Designing an antibody Fv against gliding motility protein GldC

The binder covered an almost entirely helical surface of the bacterial gliding motility protein GldC. Aromatic rings, a methionine and several small residues offered nonpolar packing there, alongside charged and polar side chains. All structures and outcomes here were computed rather than measured, so every effect on binding is a prediction.

Target sequence: MSKEAEIKFLIKLDDKGVPGDIYWSASESGMDGYVPCDSLMISVWDRSEKNTMSVDLWTNRMQVGEMNAHFYFSLMKMADTYLRATGNQELSDMIRNFAGEFAKRFEEFASKNG

Starting Fv: VH: QVQLQQSDAELVKPGASVKISCKASGYTFSVDPMHWAKQKPEQGLEWIGYILPVFEITKYNEKFKGKATLTADKSSSTAYMQLNSLTSEDSAVYFCKRDPYDHWGQGTTLTVSS VL: DIQMTQSPASLSVSVGETVTITCRASENINKYLAWYQQKQGKSPQLLVYAANHLADGVPSRFSGSGSGTQYSLKINSLQSEDFGSYYCQHDFNFPWTFGGGTRLEIK

The two are predicted to dock like this:
Amino acid sequence: MSKEAEIKFLIKLDDKGVPGDIYWSASESGMDGYVPCDSLMISVWDRSEKNTMSVDLWTNRMQVGEMNAHFYFSLMKMADTYLRATGNQELSDMIRNFAGEFAKRFEEFASKNG
Amino acid sequence: QVQLQQSDAELVKPGASVKISCKASGYTFSVDPMHWAKQKPEQGLEWIGYILPVFEITKYNEKFKGKATLTADKSSSTAYMQLNSLTSEDSAVYFCKRDPYDHWGQGTTLTVSS
Amino acid sequence: DIQMTQSPASLSVSVGETVTITCRASENINKYLAWYQQKQGKSPQLLVYAANHLADGVPSRFSGSGSGTQYSLKINSLQSEDFGSYYCQHDFNFPWTFGGGTRLEIK
Repeated sequence: MSKEAEIKFLIKLDDKGVPGDIYWSASESGMDGYVPCDSLMISVWDRSEKNTMSVDLWTNRMQVGEMNAHFYFSLMKMADTYLRATGNQELSDMIRNFAGEFAKRFEEFASKNG
Repeated sequence: QVQLQQSDAELVKPGASVKISCKASGYTFSVDPMHWAKQKPEQGLEWIGYILPVFEITKYNEKFKGKATLTADKSSSTAYMQLNSLTSEDSAVYFCKRDPYDHWGQGTTLTVSS
Repeated sequence: DIQMTQSPASLSVSVGETVTITCRASENINKYLAWYQQKQGKSPQLLVYAANHLADGVPSRFSGSGSGTQYSLKINSLQSEDFGSYYCQHDFNFPWTFGGGTRLEIK
């Protein structure tokens, strides 16, 4: 029979229904139980609608600098995934180059304000 | 043309500290991780850690926590690795490497001898 | 930590022969595997990334394959410039780890 793997998220809501804590686990990751995180961005390709559906959540503990790093790492991972899925180095490098430019612009803003 | 120029070979006594440099040119130093690796002839290659200068993020192999400290000077485009409390087991060639591209420093030989 | 077991430790072969080097990971690394060549006294040079993608400028006689925990580097029609050491490395998670290496010597 086929093997199965699970990815689970536990979102703890406050009394107003707003996410306060996020935990995740993955059965094939080597993780022991749930691990806390402060941001998630999930994108799924819906087979029937031929469209991407997304769930994005983050806690109020995320600082702007952390969100900037989170987006940088996410862009770099998307470039890597694209290369592995398609073999297209040129288009993967376009994404990597954008991630670098994105990060450089934040560095430039910090330099001007410092 | 990308170049990573490492500092010269070092001969040091046990118990001392050493700081190895890796000067980068030909790319935007701050936005790419700089990795460090150790190579002993009988043990092969070991990953030490990386530094990502734009966000001042470091990640270490647990084996090298307390032994190695990674820093970077963005104004001089130079990454540094300090090795503390040197013993003969620290005698090796040390490389810096740009992630994700295949750009390596030439290596710095460290000899720890009494 | 994921352990990489590389074999053989050394090979002595003639120019023109075909060589296969294998690398076994202690856990599934999902094709997050690279192969490096290293000449004596030099830094490593990338041959293959993502298990089966040839790095720029690497001759087509090199190829990588594998999935899960088992991976191979194949060198068809070995040339004299191919002698040296070869290492596999996973980049699935941290720490990155390397195989023990394969010394390829020309008879």

Residues are numbered sequentially along each chain, not by an antibody scheme. At the start, heavy-chain V31, L52, V54, F55 and I57 covered the patch around target Y72, F73 and A103, while heavy-chain S30 and K74 made polar contacts with target E107. The light chain engaged target K77, L83, R84 and Q89. Each round was compared with the parent sequence, meaning the best design up to that point.

1. Heavy-chain D32I was predicted to be severely damaging. The aspartate had only grazed target Y72, yet with isoleucine the Fv could not be placed reliably on the target. So slight a contact did not explain the result, and the starting design remained the parent sequence.

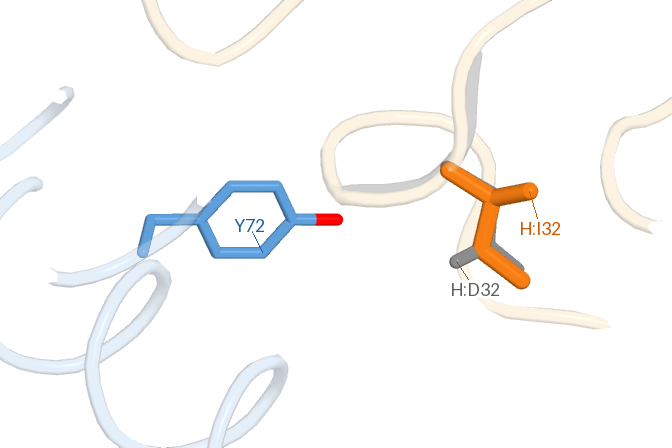
Heavy-chain D32I beside target Y72, with the old side chain in gray, the new one in orange and the target in blue. Throughout, dashed lines are the polar contacts of just the one model drawn; the discussion ignores those that don't recur across predictions.

2. Heavy-chain V31N, L52F and F55Y together were expected to hurt badly. All three original residues had contacted target Y72, and between them they had also covered target F73 and A103. The variant had no dependable model and was dropped. Added bulk or polarity may have disrupted this largely nonpolar patch.

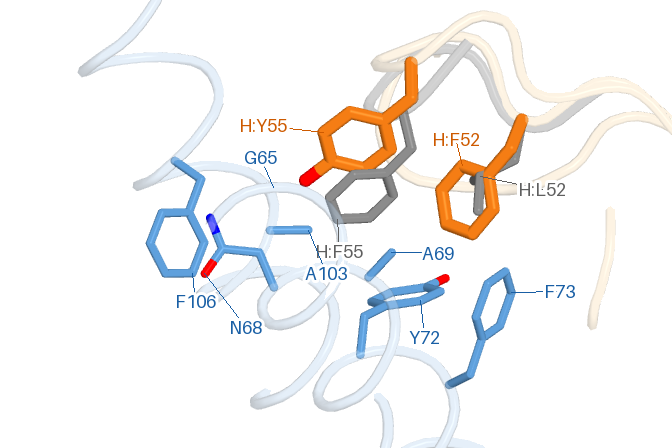
Heavy-chain F55Y and L52F, overlaid on the parent pose near target A69, Y72, F73 and F106.

3. Heavy-chain T28Y and D32Y were predicted to strengthen binding. Both old side chains had scarcely reached the target. Heavy-chain Y28 now lay against target K104 and hydrogen-bonded to target E107, while heavy-chain Y32 rested on target M76. Elsewhere, heavy-chain Y101 gained a hydrogen bond to target D93, and heavy-chain V31 lost contact with target G100. The rings probably helped by spanning gaps to the lysine's hydrocarbon stem and the methionine, though their separate contributions were unknown. Both changes entered the parent sequence.

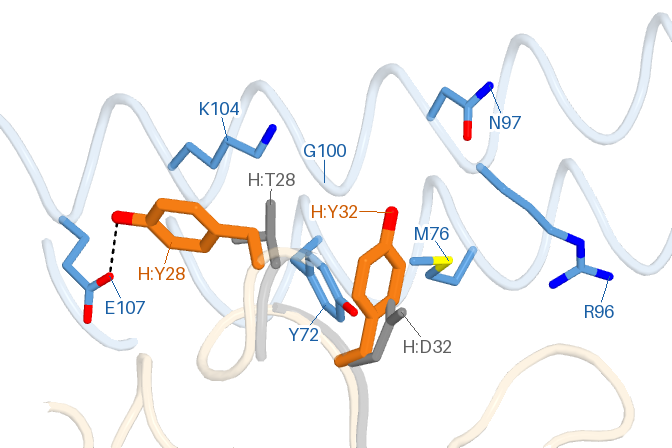
Heavy-chain T28Y and D32Y with target Y72, M76, K104 and E107.

4. With heavy-chain F55L, the Fv was expected to be a weaker binder. Phenylalanine had touched target N68, A69, Y72, A103 and F106; leucine picked up target F73 but lost N68 and A103. Although heavy-chain V31 regained target G100, a smaller, branched side chain apparently could not replace the broad ring. Phenylalanine stayed.

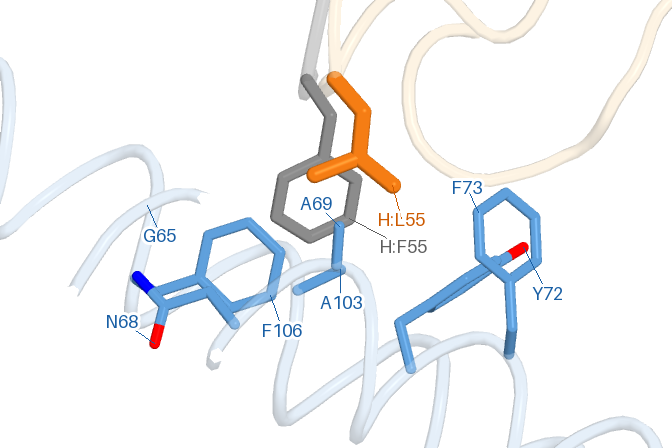
Heavy-chain F55L among target N68, A69, Y72, F73, A103 and F106.

5. Heavy-chain Y101W was predicted to be advantageous. In this CDR-H3 position, tryptophan preserved the hydrogen bond to target D93 and the contact with target R96, while its other packing shifted from target D93 to N97. Heavy-chain V31 and Y32 also gained contact with target G100. The indole plausibly suited the site because it offered a wider face while still donating a hydrogen bond. The change was carried forward.

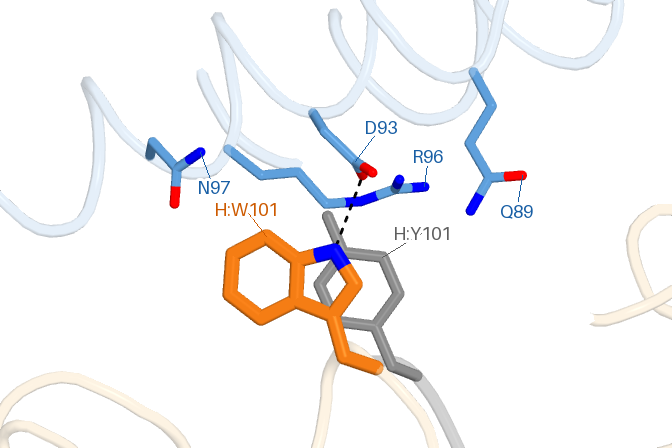
Heavy-chain Y101W near target D93, R96 and N97.

6. The combination of heavy-chain V31P, Y32W and Y50W was predicted to weaken binding. Proline retained the backbone hydrogen bond to target Y72 but lost target K104. Heavy-chain W32 met target M76 and G100 as tyrosine had, and heavy-chain W50 gave up a marginal contact with target F73. Heavy-chain F55 also lost target A103. These losses may have outweighed new packing between light-chain Y49 and target Q89, and none of the changes was kept.

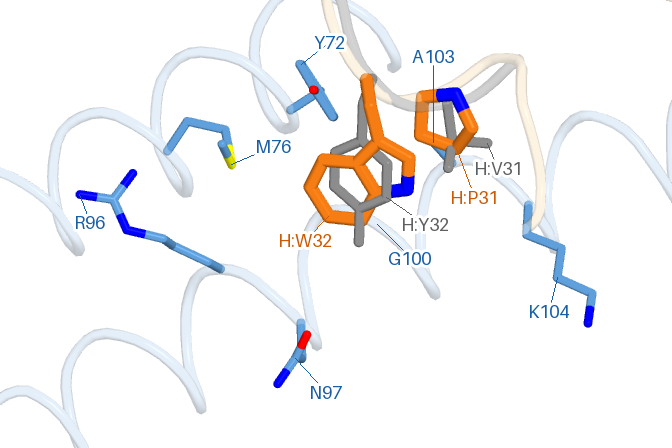
Heavy-chain V31P and Y32W with target Y72, M76, G100 and K104.

7. Heavy-chain F55Y alone was predicted to weaken binding greatly. Only a hydroxyl was added to the ring lying among target A69, Y72 and F106, yet no convincing complex emerged. The site may have lacked room for that group, or a hydrogen-bond partner to offset its burial. The parent sequence stood.

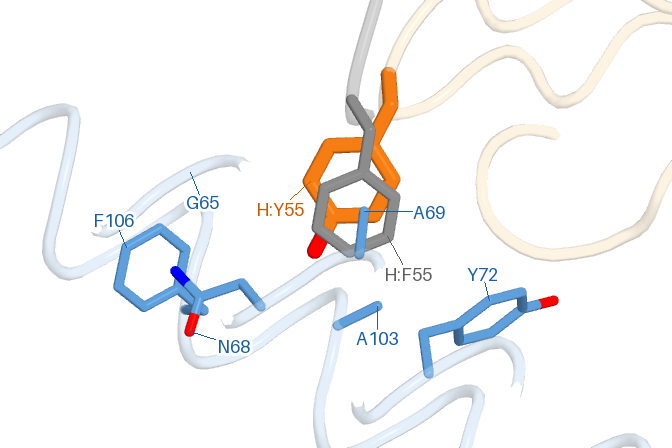
Heavy-chain F55Y among target G65, N68, A69, Y72 and F106.

8. Light-chain Y49H and D56P were predicted to be tolerated, with little net effect. Histidine kept the framework position's hydrogen bond to target Q89 but lost the packing against target L83, while proline removed a glancing contact with target Q89. The lost contacts seemed dispensable in this pairing, but without a gain the changes were not adopted.

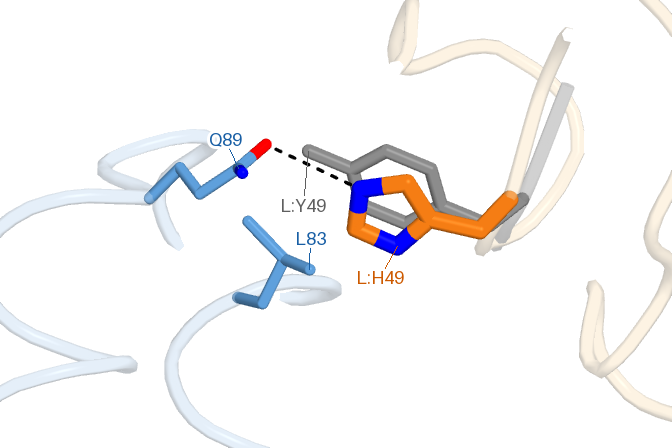
Light-chain Y49H beside target L83 and Q89.

9. Heavy-chain F55L, now in the parent sequence carrying heavy-chain W101, was again expected to hurt. Leucine reached target A69, F73 and F106 but no longer N68, Y72 or A103. Heavy-chain V54 lost target A103 too, although light-chain Y49 gained packing against target Q89. The ring's wider coverage again appeared to matter, and it was retained.

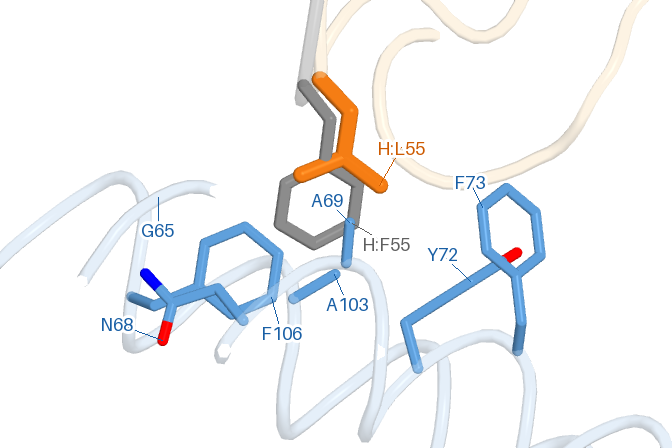
Heavy-chain F55L with target N68, A69, Y72, F73, A103 and F106.

10. Heavy-chain V31F and F55W with light-chain Y32R were predicted to be highly damaging. The heavy-chain changes enlarged residues already seated against target Y72 and A103. The light-chain tyrosine had hydrogen-bonded to target K77 and R84, whose positive charges could repel arginine. With no trustworthy structure, crowding and repulsion both remained conjectures, and the variant was discarded.

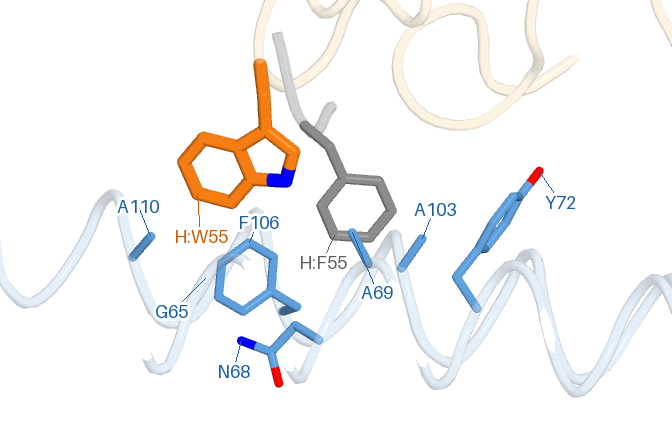
Heavy-chain F55W, overlaid on the parent pose near target Y72, A103, F106 and A110.

11. Heavy-chain Y32S was expected to give a far weaker binder. Tyrosine had covered target M76 and G100, and with serine the bound arrangement became uncertain. Lost ring packing was a likely contributor, though size could not be the whole explanation, since the starting design had managed with aspartate. Tyrosine was kept.

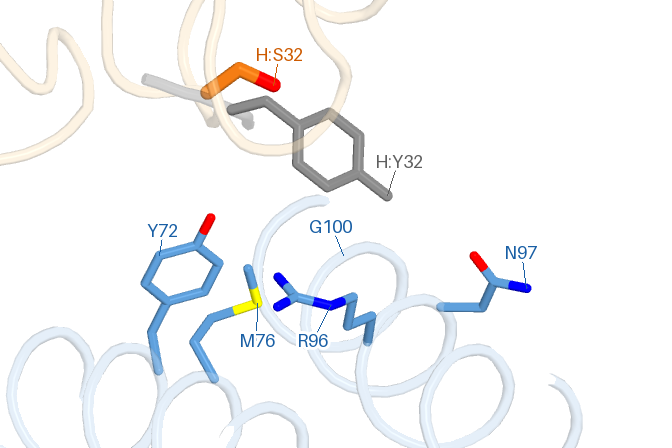
Heavy-chain Y32S near target M76, R96 and G100.

12. Pairing heavy-chain F55A with light-chain Y32R was predicted to weaken binding sharply. Alanine removed the ring that had spanned target Y72 and F106, and arginine replaced a neutral partner of target K77 and R84 with a like charge. Either might explain why no reliable complex was obtained. The parent sequence was unchanged.

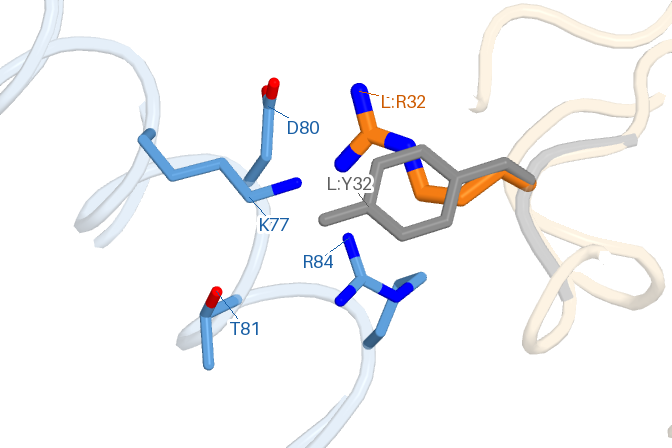
Light-chain Y32R, overlaid on the parent pose beside target K77, D80, T81 and R84.

13. Heavy-chain Y28N and F55T with light-chain E27I were expected to hurt severely. Small polar residues replaced the rings that had engaged target K104 and E107 and the patch around target Y72; the light-chain glutamate had made no lasting contact. Losing the rings was the likelier cause, but the model was too uncertain to show it. The changes were set aside.

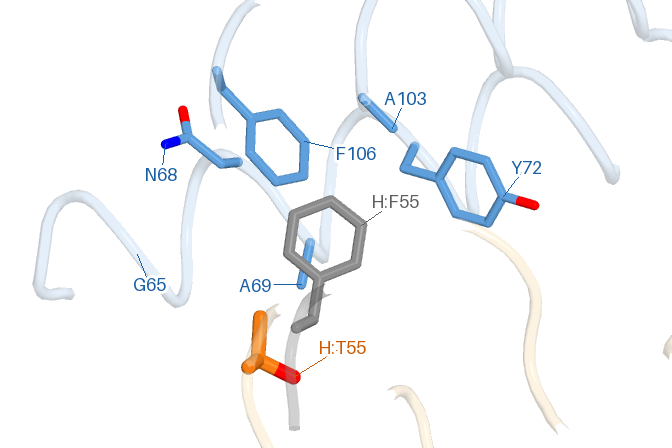
Heavy-chain F55T among target N68, A69, Y72, A103 and F106.

14. An Fv with heavy-chain Y28F and L52I and light-chain Y32E was expected to be a much weaker binder. Phenylalanine lacked a hydroxyl to offer target E107, and isoleucine altered the shape facing target Y72 and F73. Glutamate might have seemed a match for target K77 and R84, but it sacrificed a ring that had lain against the arginine. No credible pose emerged, the effects could not be separated, and the parent sequence was retained.

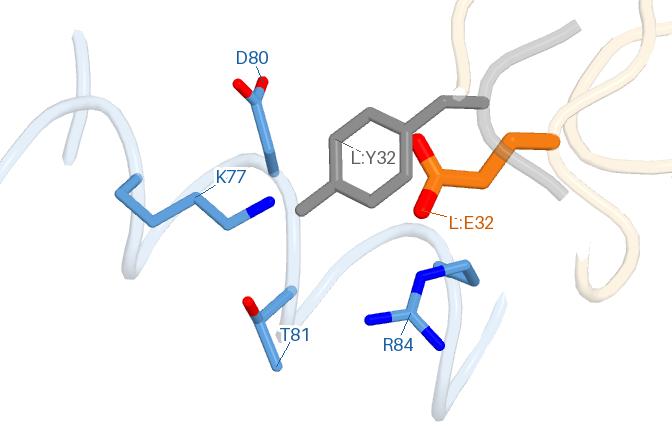
Light-chain Y32E with target K77, D80, T81 and R84.

15. Heavy-chain D99F with light-chain H53P and A55E was predicted to be advantageous. Two positions without stable target contacts acquired them: heavy-chain F99 settled against target M76, and light-chain E55 hydrogen-bonded to target Q89. Heavy-chain P100 also gained contact with target M76, and heavy-chain Y32 hydrogen-bonded to the backbone of target R96. In exchange, light-chain P53 gave up histidine's packing against target L83 and G87, and heavy-chain W101 lost target N97. Enclosing the methionine and supplying an acceptor for the glutamine amide probably outweighed those losses, although no change was tested alone. All three were kept.

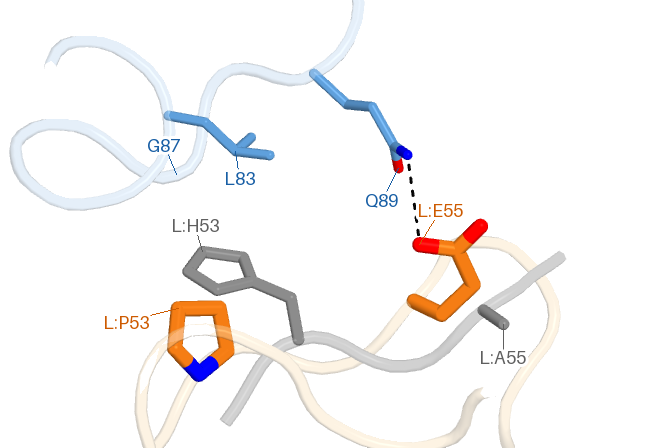
Light-chain H53P and A55E near target L83, G87 and Q89.

The best design came from round 15 and was predicted to bind far more strongly than the start. It carried heavy-chain T28Y, D32Y, D99F and Y101W, with light-chain H53P and A55E.

Final Fv: VH: QVQLQQSDAELVKPGASVKISCKASGYYFSVYPMHWAKQKPEQGLEWIGYILPVFEITKYNEKFKGKATLTADKSSSTAYMQLNSLTSEDSAVYFCKRFPWDHWGQGTTLTVSS VL: DIQMTQSPASLSVSVGETVTITCRASENINKYLAWYQQKQGKSPQLLVYAANPLEDGVPSRFSGSGSGTQYSLKINSLQSEDFGSYYCQHDFNFPWTFGGGTRLEIK

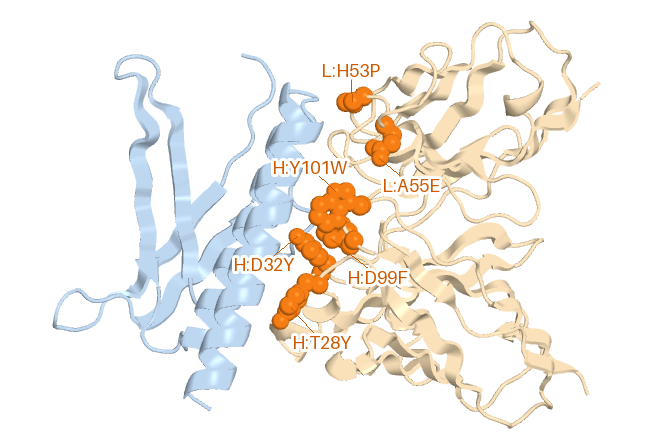
The whole final complex, with the target in pale blue, the binder in pale orange and the side chains that differ from the start as orange spheres.

Overall, the predictions favored aromatic side chains across this helical surface. Single changes gave the clearest support to heavy-chain F55 against target Y72, A103 and F106, heavy-chain Y32 over target M76 and G100, and heavy-chain W101 beside target D93 and R96. Grouped changes supported heavy-chain Y28 at target K104 and E107, heavy-chain F99 at target M76, and light-chain E55 as an acceptor for target Q89.

The predictions also favored keeping aliphatic heavy-chain V31 and L52 and the neutral, hydrogen-bonding ring of light-chain Y32, although these were varied only in combinations. The clearest choices to avoid were leucine or tyrosine at heavy-chain position 55 and serine or isoleucine at heavy-chain position 32. Predicted gains came mostly from extending side chains that fell short of the target while preserving the existing nonpolar patch.